Q: What surface of the target does the binder cover?

A: The target is a NUDIX hydrolase from Burkholderiales, possibly one domain of it. The 92-residue minibinder lies across a patch of helices and loops that mixes aromatic rings with charged and polar side chains. All structures here are computed, and each change in binding is a prediction rather than a measurement.

Q: The target sequence is: MMDRKRTDLVGVDGCKGGWYAVRQDARTGAIETRICGSFAALLAWAPPPAIVAVDMPIGLSSTGYRACDAEARKLLKWPRSASVFPTPVRHTLEARDYQQACALNRVATGNGISQQAFNILRKIAEVDMALREEPRDASRVFEVHPELAFMQLQFEQEGGAAAGLVEGKAKAAGHAKRKALLAPVFGAALQTALDQRLARHVRKDDVLDAFAVLWSARRIATDSAVRLPAEDARDSARLPMVIRY

The starting binder, the initial parent sequence, is: DDDDDFDDFWDDDEDAWEYLSRQFERFMRRLRRSDGPSAREIRRARRALHRFLRRAFRRIFGDDLDNNRARFNLLLEDADDMFEELLEAARR

Here is the predicted structure of the unmutated complex.
């Protein structure tokens, strides 16, 4: 009888082309990359991956802010804590423009949302809809933050106090650091993915982030991932508001 | 060369928030070079950093300032946590 924990793992990051996915074959360890135009198409990638880790909020508060975001910020510490922005509340998914999204969020939290949060709202909505329409998928799809994955990679490889990377991902030093943390884990597959990316659809940091997210998927598969918060927290649609790494 | 090689400070991805983060880190790095800064020096540095970051925040975000205030206040909270760590160390 086959062990279901041996099926494929996927790490996912958003990109201009939709969703950049890095898939690990459970039997061989082989890496395949793909750009999916929708999150639903990604979930339908045959054979269905056993674990899908994604850099996108899952579960949205009705009022106030998610505890998982606050806990992620405390672990990352300055300067990487700045990479965790306040997640928009559920009602903002109904907004038709930035001003309406800010107004809806202000009713629920007292604050508007950043332009950056608004720019990903469509992708947040894609994931939310897919998981609400097919609840069985919620048990295999997990929210992961790449900077928490990089923090854990650095801790495991270099030791010391766990904290987020000092180097920001937009600079050459930050790119080099993240690549150096991933290279021992993924070897040539990482460089191949970087060399073969379709640059108008996928940025270099999207590739690095997706591989970091895949690494967290490995930890989820082996029951070694850290859960934030440790307590069960669910939104009004019963989706977990939990980040793993 | 293409456009990716000549990114400006404010490209669409997170550059404004990375700029604010870098200014904080540069400030903290200079403060840490001091052999055992006094509590008075630490509190003075905190006030100066807050003034600088608030000025930069207003300049960068302009008319969109109020919508970004929650994220900015979280940034200041993280900075204050680091200053509290320095103040604890100064009591030794």
């Amino acid at each position: 009888m086959m062990d279901r924990k041996r099926t494929d793992l996927v790490g996912v990051d958003g990109c201009k082309g939709g969703w950049y996915a890095v898939r690990q074959d459970a039997r061989t360890g082989a890496i395949e990359t793909r750009i999916c135009g929708s999150f639903a198409a990604l979930l339908a990638w045959a054979p269905p991956p056993a674990i899908v880790a994604v850099d996108m909020p899952i579960g949205l508060s009705s009022t106030g802010y998610r505890a998982c975001d606050a806990e992620a910020r405390k672990l990352l510490k300055w300067p990487r804590s700045a990479s965790v922005f306040p997640t928009p509340v559920r009602h903002t998914l109904e907004a038709r423009d930035y001003q309406q999204a800010c107004a809806l969020n202000r009713v629920a939290t007292g604050n508007g949302i950043s332009q950056q949060a608004f720019n990903i709202l469509r992708k947040i909505a894609e994931v939310d809809m897919a998981l609400r329409e097919e609840p069985r998928d919620a048990s295999r799809v997990f929210e992961v933050h790449p900077e928490l994955a990089f923090m854990q990679l650095q801790f495991e490889q270099e030791g010391g106090a766990a904290a987020g990377l000092v180097e920001g991902k937009a600079k050459a030093a930050g790119h080099a650091k993240r690549k150096a943390l991933l290279a021992p884990v993924f070897g040539a597959a990482l460089q191949t993915a970087l060399d073969q990316r379709l640059a108008r659809h996928v940025r270099k940091d999207d590739v690095l982030d997706a591989f970091a997210v895949l690494w967290s998927a490995r930890r989820i598969a082996t029951d070694s991932a850290v859960r934030l918060p440790a307590e069960d927290a669910r939104d009004s649609a019963r989706l977990p508001m939990v980040i793993r790494y | 060369d293409d456009d990716d090689d000549f990114d400006d400070f404010w490209d669409d991805d997170e550059d404004a928030w990375e700029y604010l983060s870098r200014q904080f880190e540069r400030f903290m790095r200079r403060l840490r070079r001091s052999d055992g800064p006094s509590a008075r020096e630490i509190r003075r540095a905190r006030r100066a950093l807050h003034r600088f970051l608030r000025r930069a925040f207003r300049r960068i975000f302009g008319d969109d300032l109020d919508n970004n205030r929650a994220r900015f206040n979280l940034l200041l909270e993280d900075a204050d946590d680091m200053f509290e760590e320095l103040l604890e160390a100064a009591r030794r």

Each variant is compared with the parent sequence, the best so far. What is the binding consequence of the binder edits D13E and L74W?

A: Greatly enhanced predicted binding, and both are carried forward. In the binder's third helix, W74 keeps leucine's contacts with target R73 and P86 and also reaches target Y65 and D69, so the broad ring plausibly fills this spot better. E13, in the first helix, only grazes the target. The pose also shifts, and binder E77 gains a salt bridge to target R73, so tryptophan cannot take sole credit.

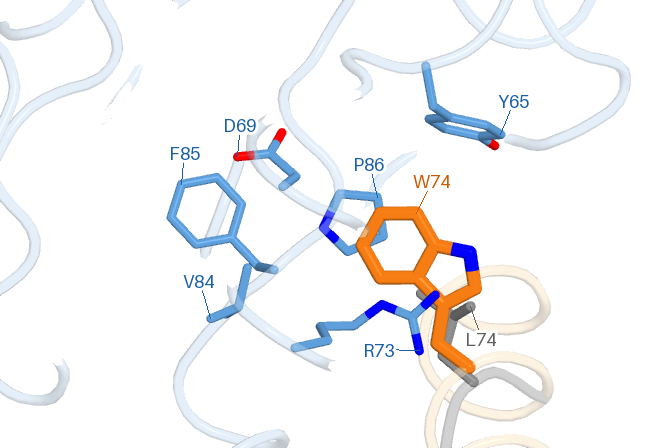
L74W beside target Y65, D69, R73 and P86, with the old side chain gray, the new one orange and target residues blue. In every panel, a dashed line is a polar contact in that particular model; only those that persist from model to model count as bonds in the text.

Q: Is the F24I, W74Y variant likely to gain or lose affinity?

A: Likely to lose a great deal. First-helix I24 still meets target W78, but Y74 gives up target Y65 and D69, and binder D78 loses its salt bridges. Tyrosine may be too small to replace tryptophan.

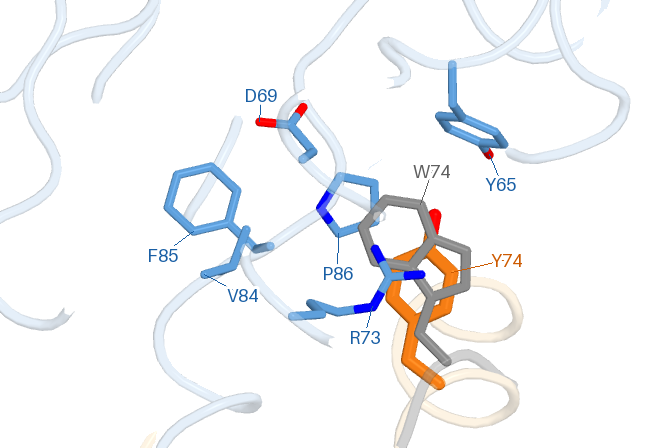
W74Y near target Y65, D69, R73 and P86.

Q: What do E18L and D78Y do to affinity?

A: They are predicted to lower it sharply. In the parent sequence, binder E18 pairs with target R80, and binder D78 with target R73 and K74. Removing both acids probably leaves those positive charges without partners, but the variant has no reliable modelled placement, so its contacts are unknown.

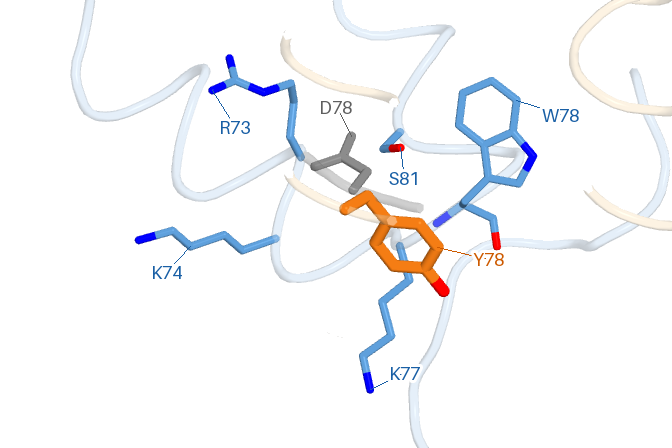
D78Y with target R73, K74 and S81.

Q: Does the F24I, E85I variant show enhanced affinity over the parent sequence?

A: No, predicted affinity is diminished. I24 again stays against target W78, while third-helix I85 cannot form glutamate's salt bridge with target K77. Losing that pair or the ring at binder position 24 could be responsible.

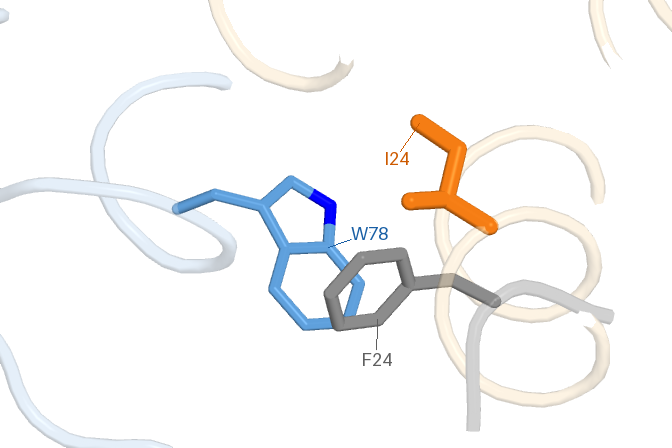
F24I beside target W78, with the old binder laid onto the new pose.

Q: What is the binding consequence of D64V with E85K?

A: Reduced predicted binding. Binder loop residue D64 brushes target Y98, whereas valine makes no lasting contact. Binder K85 replaces the salt bridge to target K77 with a glancing approach between like charges, a plausible cost.

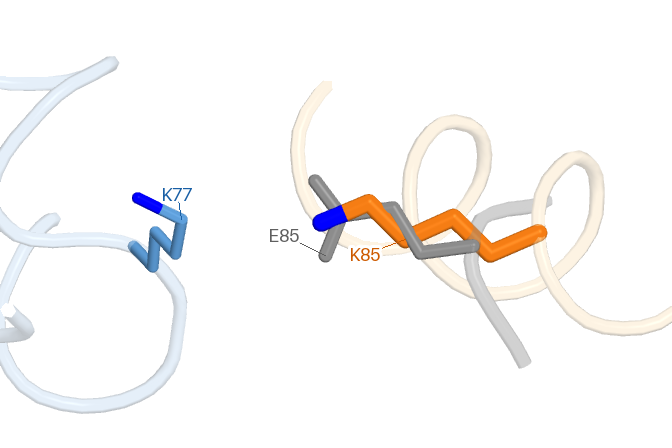
E85K near target K77.

Q: Is the E18L, N67Q variant likely to gain or lose affinity?

A: Likely to lose it. L18 forfeits the salt bridge to target R80. In the third helix, Q67 keeps the backbone hydrogen bond to target S114 and rests against target Y98 and I113, but lacks asparagine's hydrogen bonds to target Y98 and R106. Either edit could contribute.

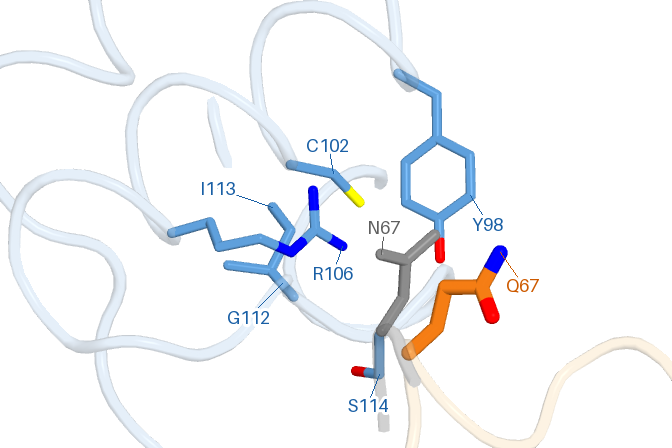
N67Q among target Y98, R106, I113 and S114.

Q: What do N67G and R69Q do to affinity?

A: They raise predicted affinity, and both join the parent sequence. G67 sheds asparagine's side-chain contacts but keeps the backbone bond to target S114, and binder D64 regains a hydrogen bond to target Y98. Binder Q69, like the arginine, only skims target N111. Glycine may let the backbones settle together, though the edits are not separated.

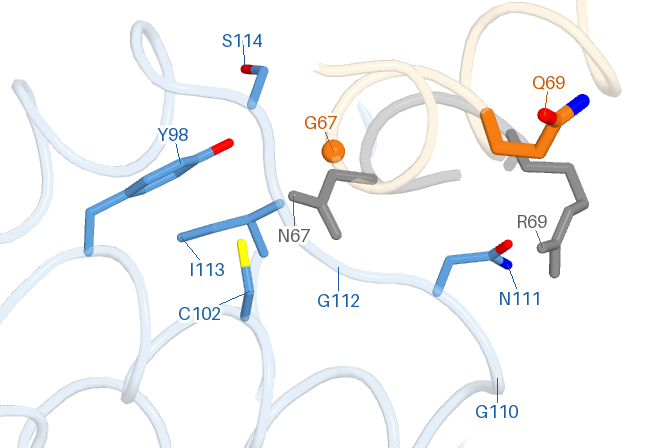
N67G and R69Q near target Y98, N111 and S114.

Q: Does the M28L, G36R variant show enhanced affinity?

A: Yes, predicted affinity is enhanced, and both are kept. First-helix L28 lightly touches target W78, which methionine does not, and binder S21 gains contact with target P79. Binder loop position 36 stays off the target. These small differences do not clearly explain the gain.

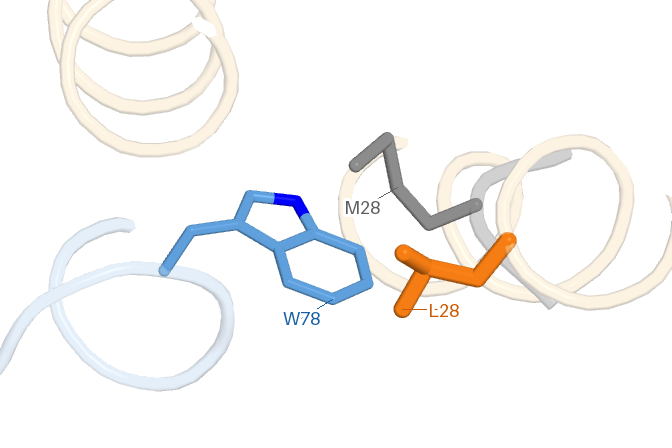
M28L beside target W78.

Q: What is the binding consequence of A70G with R71Q?

A: Reduced predicted binding. In the third helix, removing alanine's methyl group loosens contact with target P86 and N111, and glycine may also destabilise the helix. Q71 preserves arginine's contacts with target A82, F85 and P86, but binder E14 loses its hydrogen bond to target Q116.

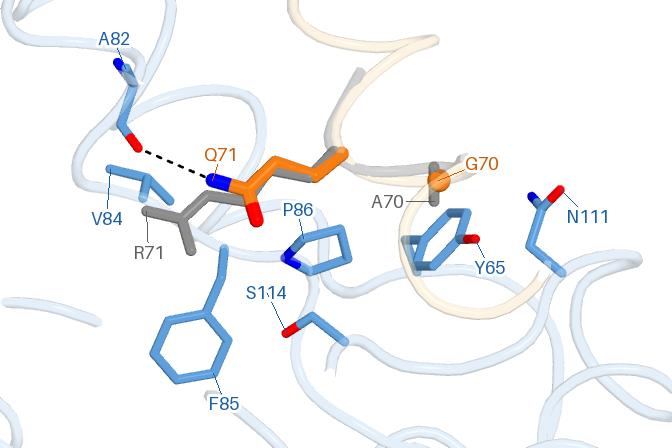
A70G and R71Q near target A82, F85, P86 and N111.

Q: Is the W17R, R71Q variant likely to gain or lose affinity?

A: Likely to lose it heavily. First-helix W17 only brushes target A82; R17 instead hydrogen-bonds to target Q116, while binder E14 loses that partner. Q71 drops the bond to the target's A82 backbone, and binder E18 parts from target R80. The new bond apparently cannot offset these losses.

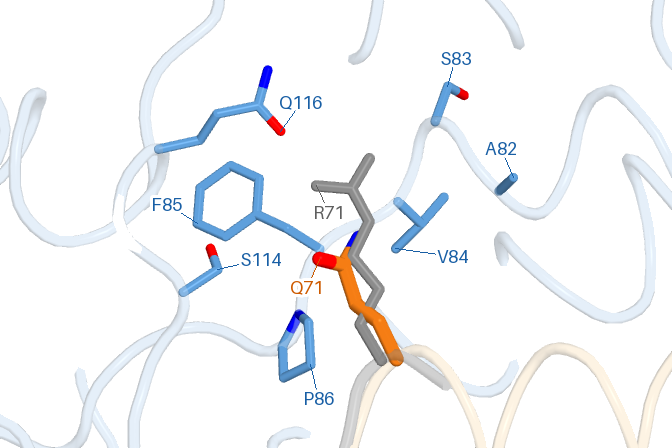
R71Q near target A82, F85 and P86.

Q: What do W17R and A70G do to affinity?

A: They lower it sharply in the prediction. R17 lies against target A82, G70 again loosens from target P86 and N111, and the pose shifts, with binder E14, S21 and D66 losing hydrogen bonds. Both variants containing W17R fare very poorly, suggesting that this tryptophan supports the arrangement despite its light contact.

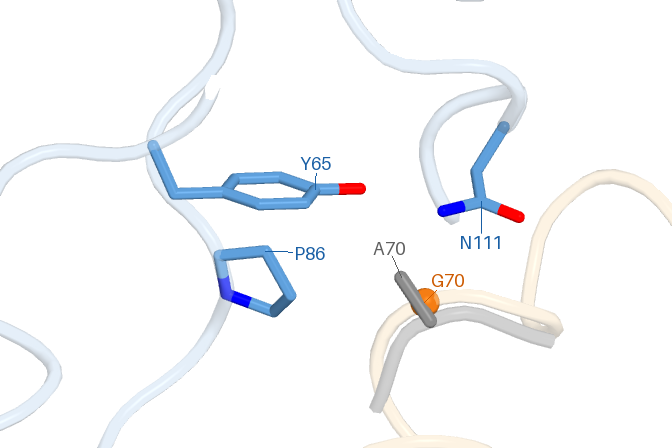
A70G beside target Y65, P86 and N111.

Q: Does the S21R, F24M variant show enhanced affinity?

A: No, predicted affinity is diminished. Both new side chains meet target W78, but R21 loses serine's backbone hydrogen bond to that residue and its contact with target P79. The salt bridge from binder E18 to target R80 also disappears. Arginine may be too bulky here.

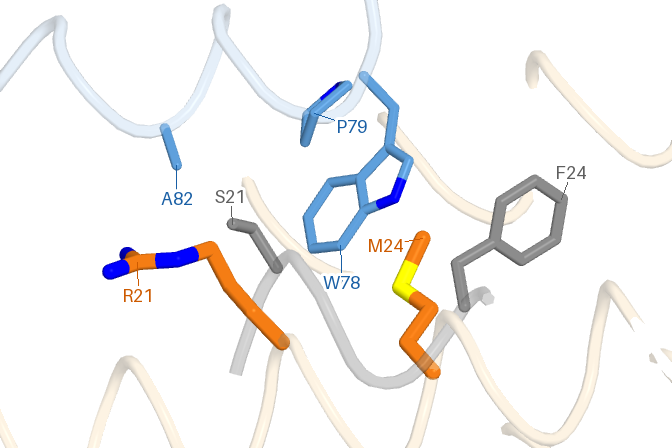
S21R and F24M near target W78 and P79.

Q: What is the binding consequence of D3K with D66P?

A: Greatly reduced predicted binding. Binder position 3 stays clear of the target either way. Third-helix D66 forms a salt bridge with target R106 and hydrogen bonds with the target's G112 backbone. Proline, lacking both the charge and a backbone NH, loses these, making it the likelier cause.

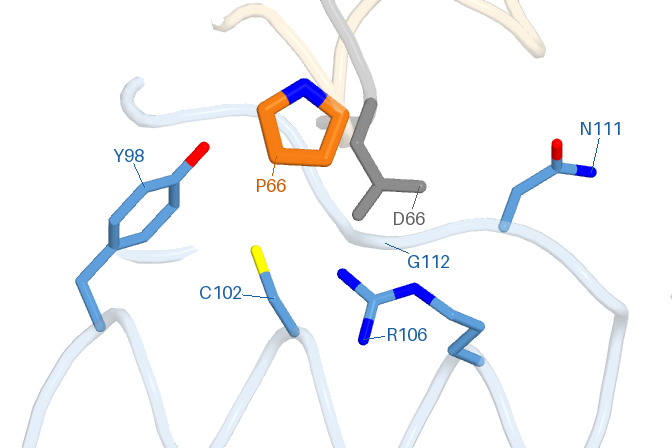
D66P beside target R106 and G112.

Q: Is the F9E, R71Q variant likely to gain or lose affinity?

A: Likely to lose it. First-helix E9 gains contact with target R203, but Q71 slips off target F85. As in the earlier R71Q variants, binder E14 loses its bond to target Q116, hinting that arginine helps organise this region.

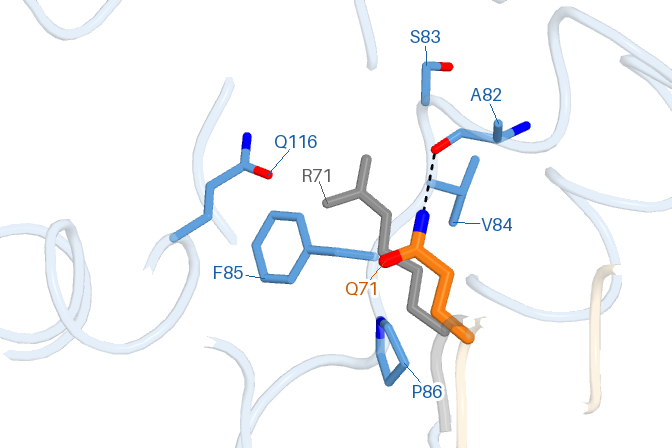
R71Q near target A82, F85, P86 and Q116.

Q: What do F6L and E25R do to affinity?

A: Nothing meaningful; predicted affinity holds steady, and the parent sequence stays. Binder position 6 makes no lasting contact, and position 25 trades a faint touch of target W78 for one of target V166. Both first-helix positions seem peripheral.

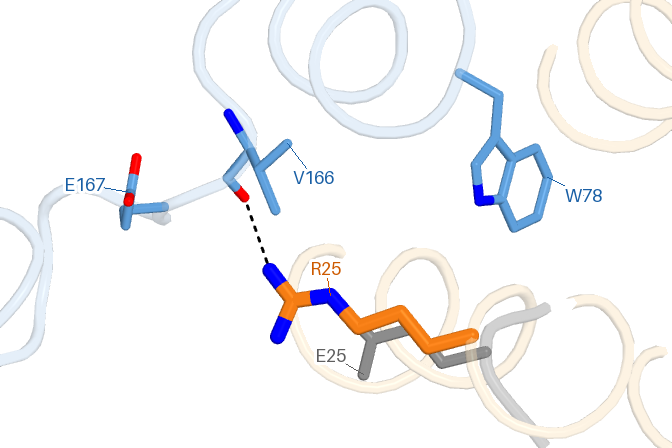
E25R near target W78 and V166.

Q: Does the D66E, G67Y variant show enhanced affinity?

A: No, predicted affinity is greatly diminished. E66 keeps the charge yet loses the salt bridge to target R106 and the bonds to target G112. Y67 retains the backbone bond to target S114 and adds contact with target Y98 and C102, but binder E14 and S21 lose hydrogen bonds. The larger side chains may crowd a close fit.

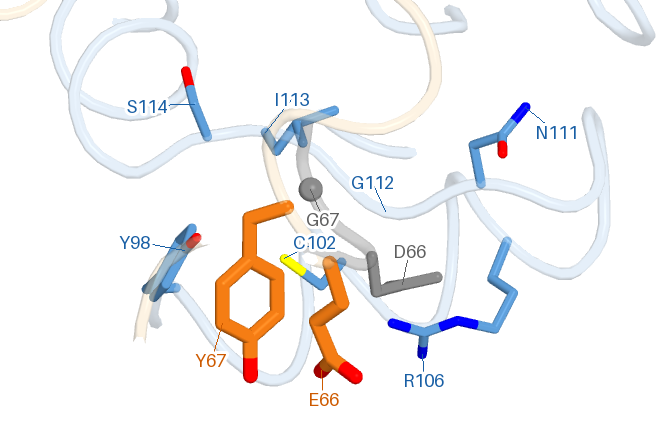
D66E and G67Y among target Y98, C102, R106, G112 and S114.

Q: Which design is best overall?

A: The one carrying D13E, M28L, G36R, N67G, R69Q and L74W. It is predicted to bind far better than the start, with a confidently modelled interface.

Its sequence is: DDDDDFDDFWDDEEDAWEYLSRQFERFLRRLRRSDRPSAREIRRARRALHRFLRRAFRRIFGDDLDGNQARFNWLLEDADDMFEELLEAARR

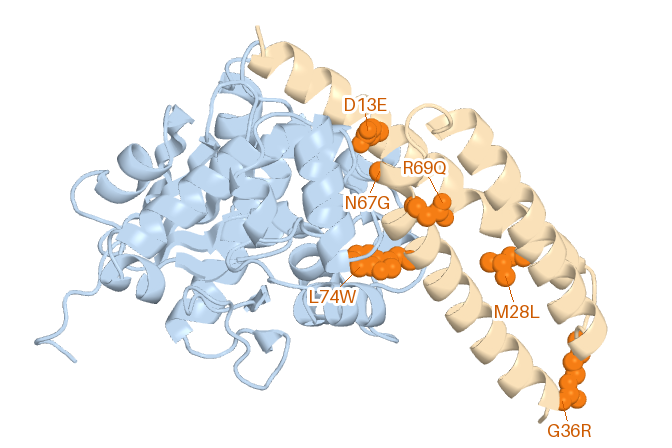
The final complex, target pale blue and binder pale orange, with side chains that differ from the start as orange spheres.

Q: What does this target want from a binder?

A: Since the edits come in pairs, preferences at single positions are inferences. In the binder's third helix, the predictions favor tryptophan at 74, spread over target Y65, D69, R73, V84, F85 and P86, with binder A70 and R71 also against target P86. They favor acids facing the target's arginines: binder E18 at R80, binder D66 at R106, and binder E77 and D78 at R73. Beside the target's G112 to S114 loop, they favor short aspartate at binder position 66 and glycine at 67, with binder D64 bonding to target Y98.

In the first helix, the predictions favor keeping binder E14 near target Q116, tryptophan at 17, and small S21 and aromatic F24 against target W78. They argue against removing the interface acids, including binder E85, against proline or a longer acid at 66, against bulk at 21 or 67, and against smaller side chains at 70, 71 or 74.